Interviewer: An arginine stands out at a largely hydrophobic site on this glycosyltransferase from Acetivibrio thermocellus. How does the 68-residue minibinder meet it?

The target is: MGDIENTFKSFAKCKRDIQIIAVAGKNTALKKRLDSLAASFPMPVKIFGYTDSIPMLMDASDFIVTKPGAMTISEALVKRLPALIISPIPGQEERNEQFLVNSGAAVRIYKNTKIDSVLCQVYDNKLRYKQMKEIAGNLANPDSGRNILSLIEKLVNDNEKGLFKYSFNAF

The starting binder is: GRPKRMNLTLPYLDKNGYFRYFVVNAYYDEDTEKYDVYVYDYQDELIAEATLSEKKVNKFIKELRKYQ

This is the structural model for those sequences.
Amino acid sequence: MGDIENTFKSFAKCKRDIQIIAVAGKNTALKKRLDSLAASFPMPVKIFGYTDSIPMLMDASDFIVTKPGAMTISEALVKRLPALIISPIPGQEERNEQFLVNSGAAVRIYKNTKIDSVLCQVYDNKLRYKQMKEIAGNLANPDSGRNILSLIEKLVNDNEKGLFKYSFNAF
Amino acid sequence: GRPKRMNLTLPYLDKNGYFRYFVVNAYYDEDTEKYDVYVYDYQDELIAEATLSEKKVNKFIKELRKYQ
Repeated sequence: MGDIENTFKSFAKCKRDIQIIAVAGKNTALKKRLDSLAASFPMPVKIFGYTDSIPMLMDASDFIVTKPGAMTISEALVKRLPALIISPIPGQEERNEQFLVNSGAAVRIYKNTKIDSVLCQVYDNKLRYKQMKEIAGNLANPDSGRNILSLIEKLVNDNEKGLFKYSFNAF
Repeated sequence: GRPKRMNLTLPYLDKNGYFRYFVVNAYYDEDTEKYDVYVYDYQDELIAEATLSEKKVNKFIKELRKYQ
């Protein structure tokens, strides 16, 4: 049983007034299994297969539950959408997860996580929820890469032994 | 006292819209009494290095923390 399905089931145990939007994409077997599971869920659930409407679904959502992939995370950050992180792939996704959680833009959840407790901490506390959205927006700064490289260039120019191998044109 | 090691991870969105990061490591060298600073991209490629006095490295790190 996959981590996505186990996470989905954790939401069935949530006693809060929530609604679930799930996107299975091109994975028709996953969609069929989620449809079957959702039949017994006590809250509204809508399950999409392939859709071009992901940005609209994010706009309609208060949280995204996702693996911390580089593109999905950047889209969520641009939307100021707090994330509940699942199942990072070793390597870059684990680093993405660690940074997002430590910065306060996301919370890591597991298959046995009590969703009610998480939402109590990060949604019912309206200041905390607002801060998560603000942090996501700050992380989505489109100029940050160029600004950071400029500081690195200053570091090399101000030092006694320096080497800079990077081109600003890559940003 | 003075930290022997400093590490920062600095997130950014690249021009193609991907969430990426730089990693900055600074190590105090007892013999030179300065910090050796190394900057890596998200693929672990070394993109910059420098040797800085304690005053300069503290100023550099302070500016970088604005992007965390």

Designer: All structures and outcomes here are computational predictions, not experimental measurements. That arginine is the target's R95, which forms a salt bridge with binder D44 and a hydrogen bond with binder Y21. The binder's first two strands cover target residues around A70, S74 and F99, while its helix lies against I148, L151 and L155.

Interviewer: Each design mutates the binder from the reference, meaning the best so far, initially the starting sequence. What does E63L do?

Designer: E63, in the binder's helix, rests against target L151. Affinity is expected to stay about the same, so the reference stands. Leucine touches L151 too, suggesting that glutamate's carbon stem already supplies what this contact needs.

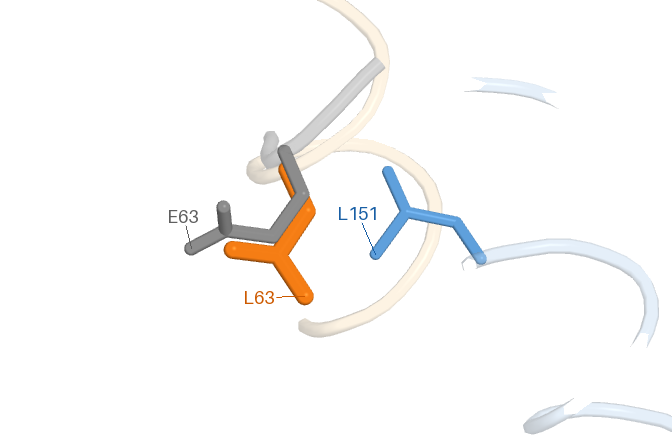
E63L beside target L151, with the old side chain gray, the new one orange and target residues blue. In every panel, a dashed line is a polar contact in that particular model; the text goes by what most predictions agree on, which may be fewer bonds.

Interviewer: And G17P, in the second strand?

Designer: The backbone of G17 hydrogen-bonds to target S74. This mutation is expected to reduce affinity sharply, and the model finds no reliable placement for the binder. Proline restricts backbone angles and has no amide hydrogen, so it probably cannot adopt glycine's geometry.

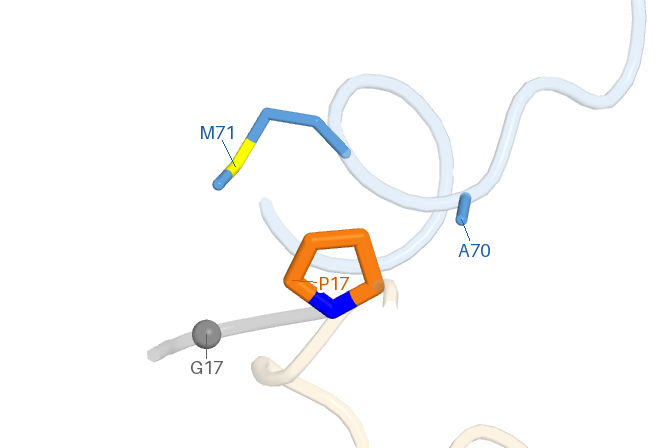
G17P overlaid on the reference pose, near target A70 and M71.

Interviewer: What about swapping charges with K34E and E49K?

Designer: K34, in the third strand, has no consistent target contact, while E49, in the fourth, pairs its backbone with target L163. Little change in affinity is expected, and neither mutation is kept. E34 also lacks a steady partner, K49 only grazes V156, G162 and L163, and binder A48 loses target F164. Neither charge seems important in this pose.

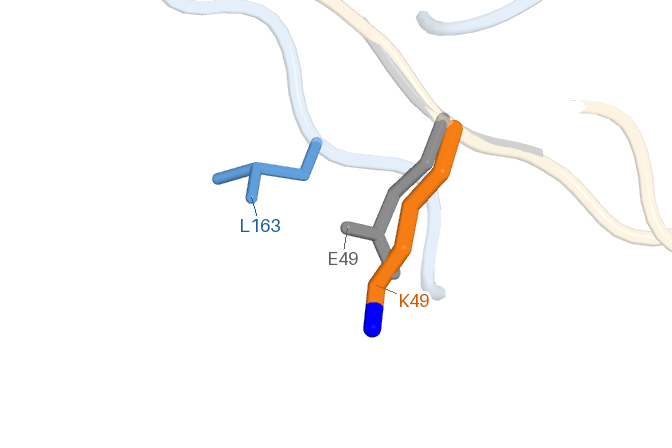
E49K near target L163.

Interviewer: How do A48V and Y67P fare together?

Designer: A48, in the fourth strand, touches target F164, and Y67, near the end of the helix, lies across S144, N147, I148 and L151. The pair is expected to reduce affinity greatly. No dependable pose emerges. Proline removes a broad aromatic surface and may distort the helix, but valine could share the blame.

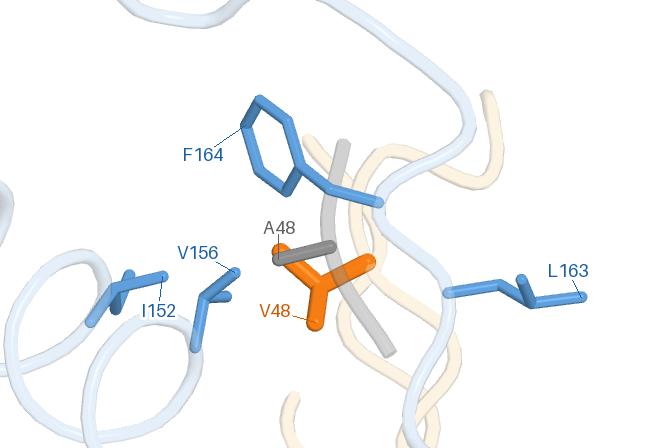
A48V among target I152, V156, L163 and F164.

Interviewer: What happens with K15P and F60Y?

Designer: K15, in a loop, touches target A170 and F171, and F60, in the helix, sits against L151, I152 and L155. Together the mutations are expected to enhance affinity, making this the new reference. P15 keeps F171. Y60 lies along K154, L155 and D158, hydrogen-bonding to D158 and the K154 backbone, while binder I47 and E49 lose their backbone pairing with the target's tail. The hydroxyl may anchor the helix and proline may steady the loop, but their effects cannot be separated.

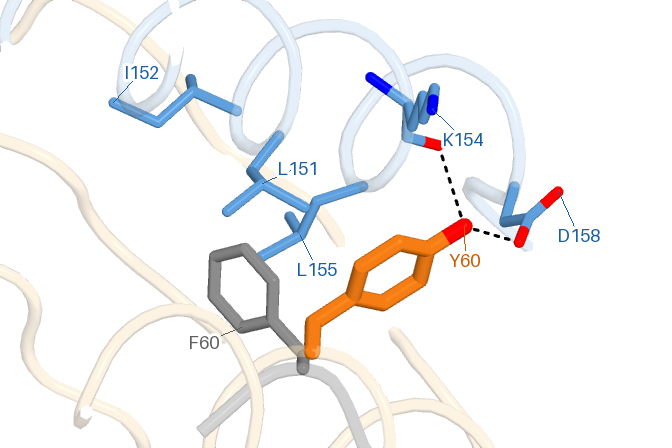
F60Y with target L151, I152, K154, L155 and D158.

Interviewer: What about V23Y, in the second strand?

Designer: V23 only brushes target R95. The mutation is expected to enhance affinity substantially, and it joins K15P and F60Y in the reference. Y23 hydrogen-bonds to R95, binder Y21 now bonds to N96, and binder T9 and F19 gain contact with F99. Tyrosine likely provides the reach and polar tip that valine lacks, helping the neighbouring side chains settle.

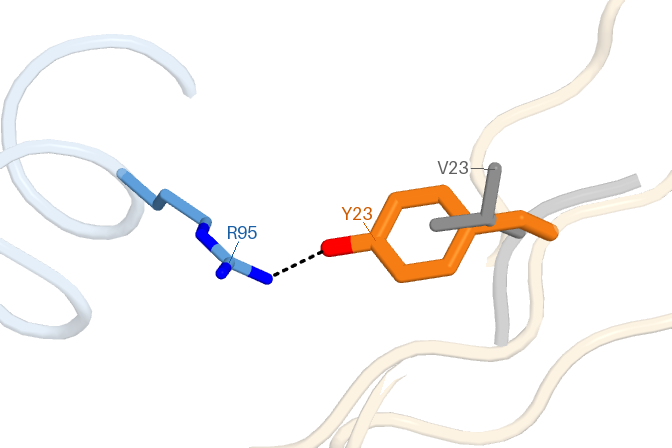
V23Y beside target R95.

Interviewer: And a larger side chain in the fourth strand, I47F?

Designer: In this reference, I47 makes only glancing contact with target L149, Y166 and F168. Phenylalanine is expected to reduce affinity, so isoleucine stays. Yet F47 touches L149, I152, S167, F168 and A170, and pairs its backbone with S167. The contacts do not explain the loss, a reminder that a larger interface need not be a better one.

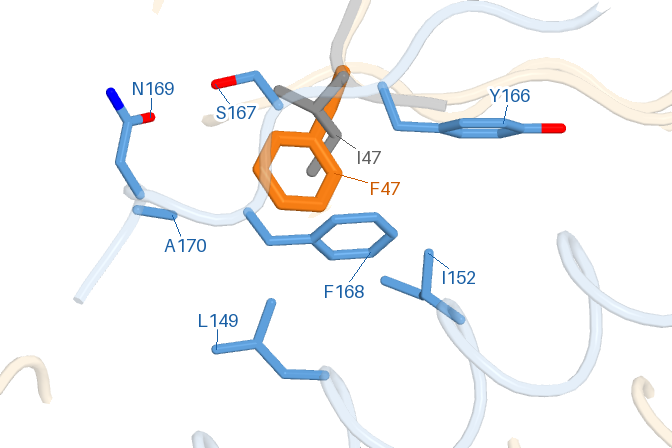
I47F near target L149, I152, S167, F168 and A170.

Interviewer: What does F22D do?

Designer: F22, in the second strand, nestles against target I148 and L149. Here the mutation is expected to reduce affinity severely. Aspartate merely skims I152, and binder Y21 shifts from N96 and F99 back to R95. A short, charged side chain probably leaves this hydrophobic patch unfilled and is costly to take out of water.

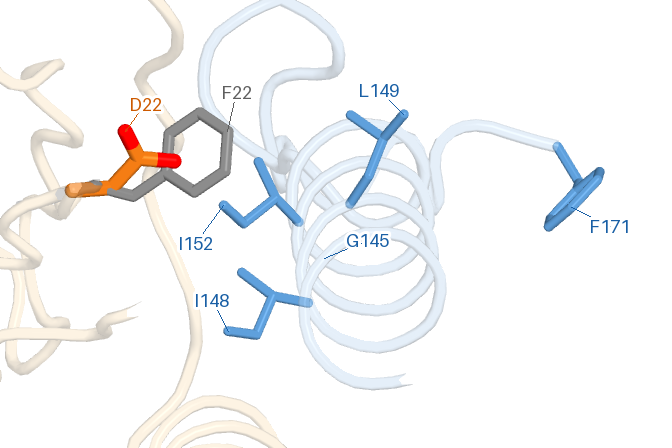
F22D near target I148, L149 and I152.

Interviewer: How about A48L with Y60N?

Designer: A48 now lightly touches target I152, V156 and Y166, while Y60 holds its place along K154, L155 and D158. The combination is expected to reduce affinity by a wide margin, and it yields no trustworthy pose. Asparagine may be too short to reproduce tyrosine's packing and hydrogen bonds, and leucine may crowd its surroundings. Either could be responsible.

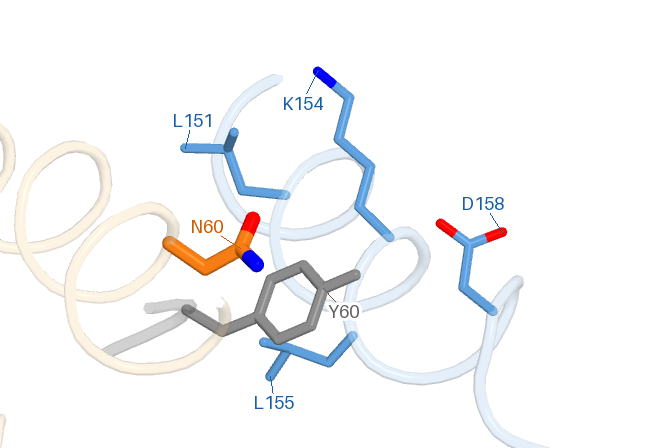
Y60N near target L151, K154, L155 and D158.

Interviewer: And the neighbouring pair E49M and A50Q?

Designer: E49 just reaches target V156, F164 and Y166, and A50 sits against N159. These mutations are expected to reduce affinity steeply. The binder's position becomes uncertain, leaving no new contacts to interpret. Position 49 tolerates lysine in an earlier design, so I suspect glutamine's bulk at 50, though that mutation is not isolated.

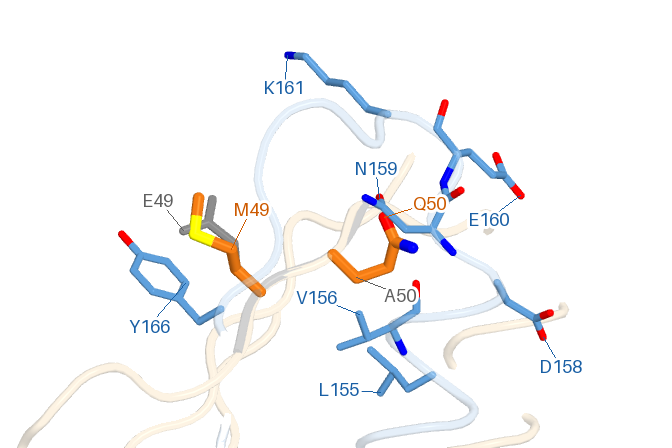
E49M and A50Q overlaid on the reference pose, near target V156, N159 and Y166.

Interviewer: What about L13M, in the first strand?

Designer: L13 fits against target S74 and A140. Methionine is expected to reduce affinity markedly. It keeps both partners, but binder F19 loses its backbone hydrogen bond to A70, Y18 loses M71, and T9 loses F99. The longer, unbranched side chain may push the adjoining strands out of place.

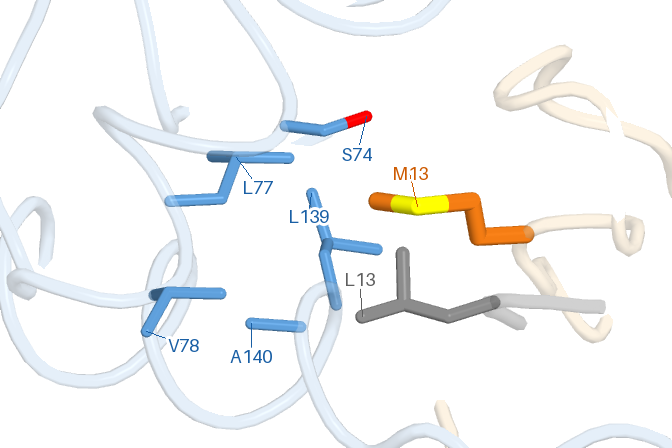
L13M near target S74, L77, V78 and A140.

Interviewer: What if A48L comes with E49Q?

Designer: Both original residues lightly touch target V156 and Y166, with A48 also near I152 and E49 near F164. The pair is expected to reduce affinity considerably. L48 presses against I152 and V156, while Q49 grazes N159, L163 and F164. Binder K56 gains a salt bridge to D158, but binder V37 loses L155. Leucine may be wedging the sheet away from the target helix.

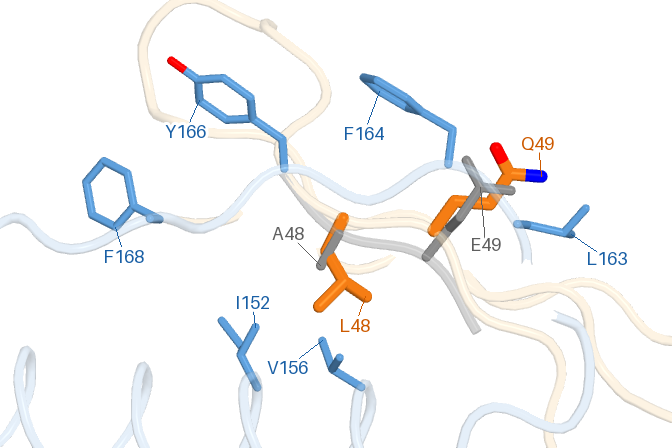
A48L and E49Q near target I152, V156, L163 and F164.

Interviewer: How does L13V fare?

Designer: It shortens the leucine that touches target S74 and A140. Affinity is expected to be essentially unchanged, and the reference keeps leucine. Valine retains S74 without reaching A140. Alongside methionine, this suggests that a compact, branched shape matters more here than touching both residues.

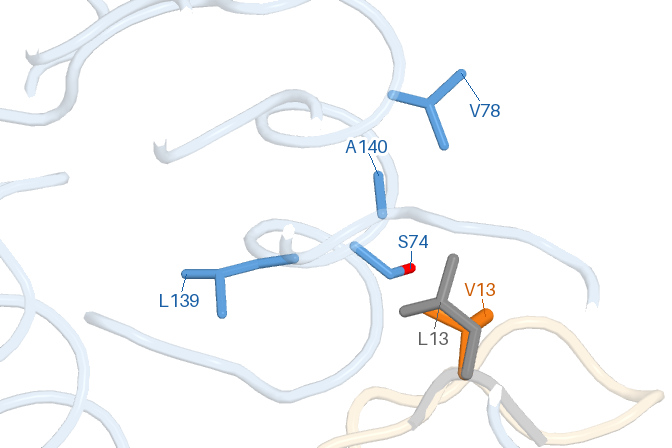
L13V near target S74, V78 and A140.

Interviewer: And A48L with E63Q?

Designer: A48 skims target I152, V156 and Y166, and E63 leans on L151. This design is expected to reduce affinity heavily. Q63 keeps L151, and L48 meets L155 and V156. Binder F22 gains I152 and F171, but Y12, V37 and V39 lose S144, L155 and I152 respectively. Since position 63 tolerates leucine and every A48L design suffers, crowding at 48 is the likelier cause.

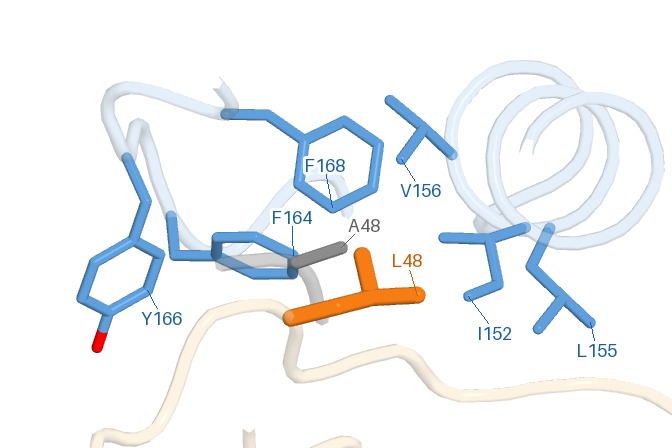
A48L among target I152, L155, V156 and Y166.

Interviewer: What does F19L do in the second strand?

Designer: F19 sits among target A70, I73, L77, F99 and L100, with a backbone hydrogen bond to A70. Leucine is expected to reduce affinity dramatically. Of that packing it retains only L77, and its backbone bonds to S74 instead. The pocket seems to need the ring's size and shape, beyond simple hydrophobicity.

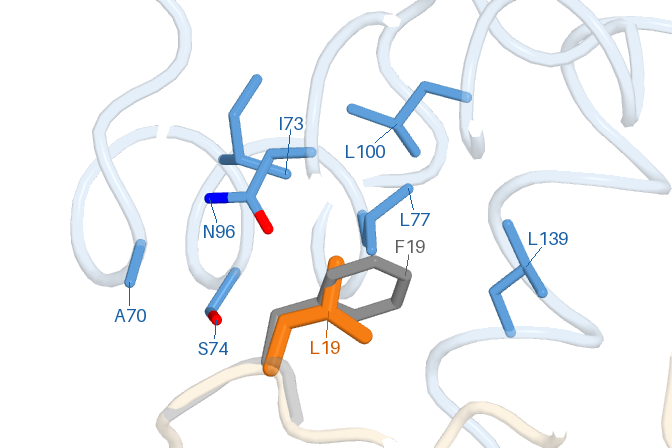
F19L among target A70, I73, S74, L77 and L100.

Interviewer: What about L13Q with A48T?

Designer: L13 contacts target S74 and A140, and A48 lies at the fringe of I152, V156 and Y166. Together the mutations are expected to reduce affinity. Q13 hydrogen-bonds to S74 and keeps A140, T48 meets V156, and binder Y42 gains a backbone bond to R95. Those bonds apparently do not compensate. Glutamine is long and unbranched like methionine, and threonine enlarges position 48, so both are suspects.

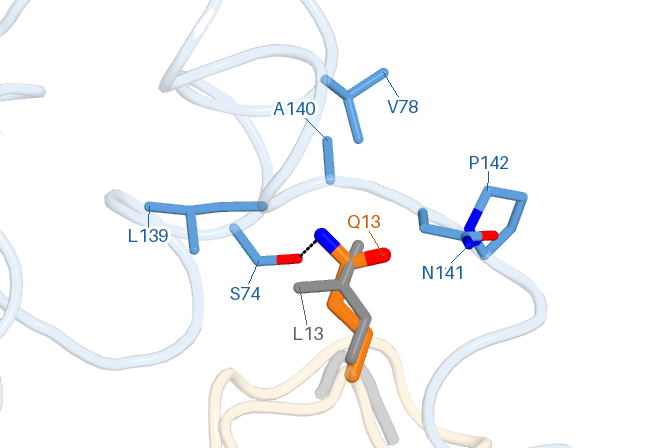
L13Q near target S74, V78 and A140.

Interviewer: And T9I with A48S?

Designer: T9, in the first strand, rests on target F99, and A48 has its light contacts with I152, V156 and Y166. The mutations are expected to reduce affinity. I9 still touches F99, and S48 grazes I152 and V156, so the contacts offer little explanation. A hydroxyl may sit poorly beside those hydrophobic residues, but T9I could also contribute.

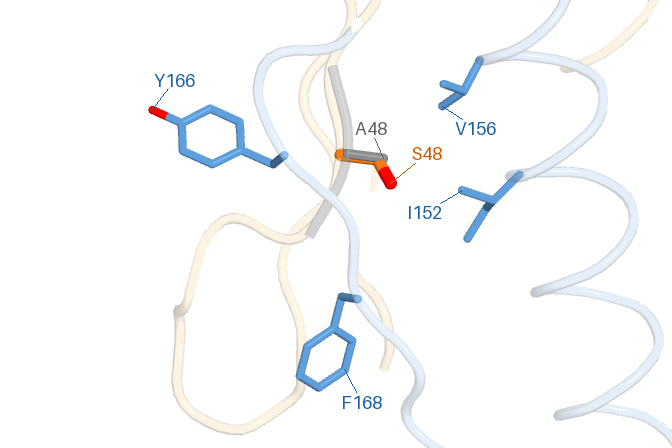
A48S near target I152, V156, Y166 and F168.

Interviewer: What does S53N do, in the loop before the helix?

Designer: The backbone of S53 hydrogen-bonds to target E160. No appreciable change in affinity is expected, so serine stays. Asparagine keeps that bond and adds side-chain packing and hydrogen bonding to E160. Such polar contacts may do little more than replace interactions with water.

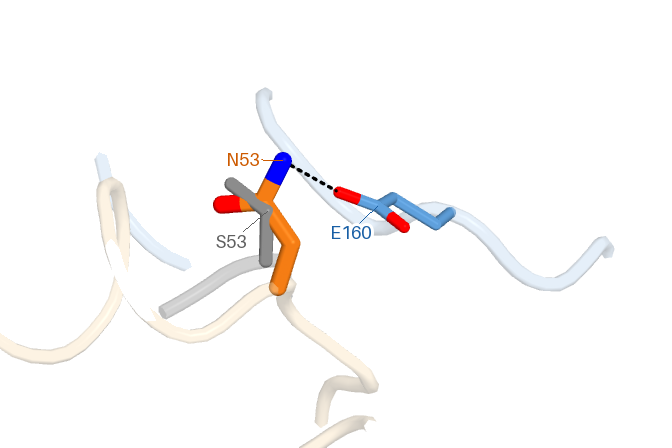
S53N beside target E160.

Interviewer: Which design comes out best overall?

Designer: The one carrying K15P, V23Y and F60Y. Its interface is confidently modelled, and it is expected to enhance affinity greatly over the start.

Its sequence is: GRPKRMNLTLPYLDPNGYFRYFYVNAYYDEDTEKYDVYVYDYQDELIAEATLSEKKVNKYIKELRKYQ

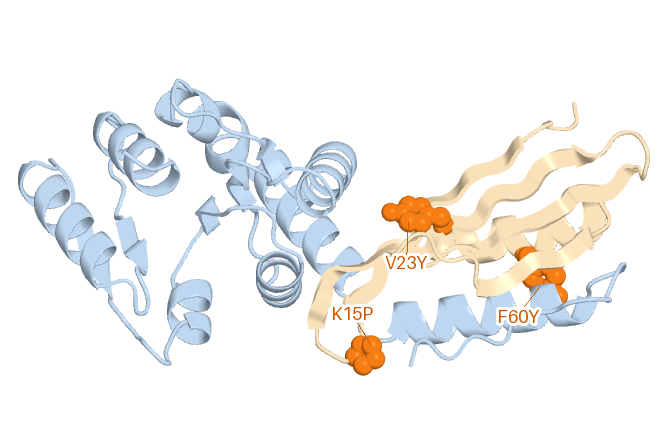
The final complex, with the target pale blue, the binder pale orange and side chains that differ from the start as orange spheres.

Interviewer: So what does this target want from a binder?

Designer: The predictions favor aromatic rings on its hydrophobic patches: binder F19 among target I73, L77, F99 and L100, and binder F22 against I148 and L149. They also favor tyrosines where packing meets polar groups. Binder Y23, reaching target R95, is the clearest gain, and Y60 along K154 and D158 is supported together with P15. Y67 covers target N147, I148 and L151, though its importance is not isolated.

Elsewhere, the predictions favor compact residues: leucine or valine at binder position 13, glycine at 17 and, on evidence from paired mutations, alanine at 48 and 50. Positions 53 and 63 tolerate the single mutations tried. The things to avoid are proline at 17, aspartate at 22, a smaller side chain at 19, long unbranched ones at 13, and extra bulk along the fourth strand, even when it adds contacts.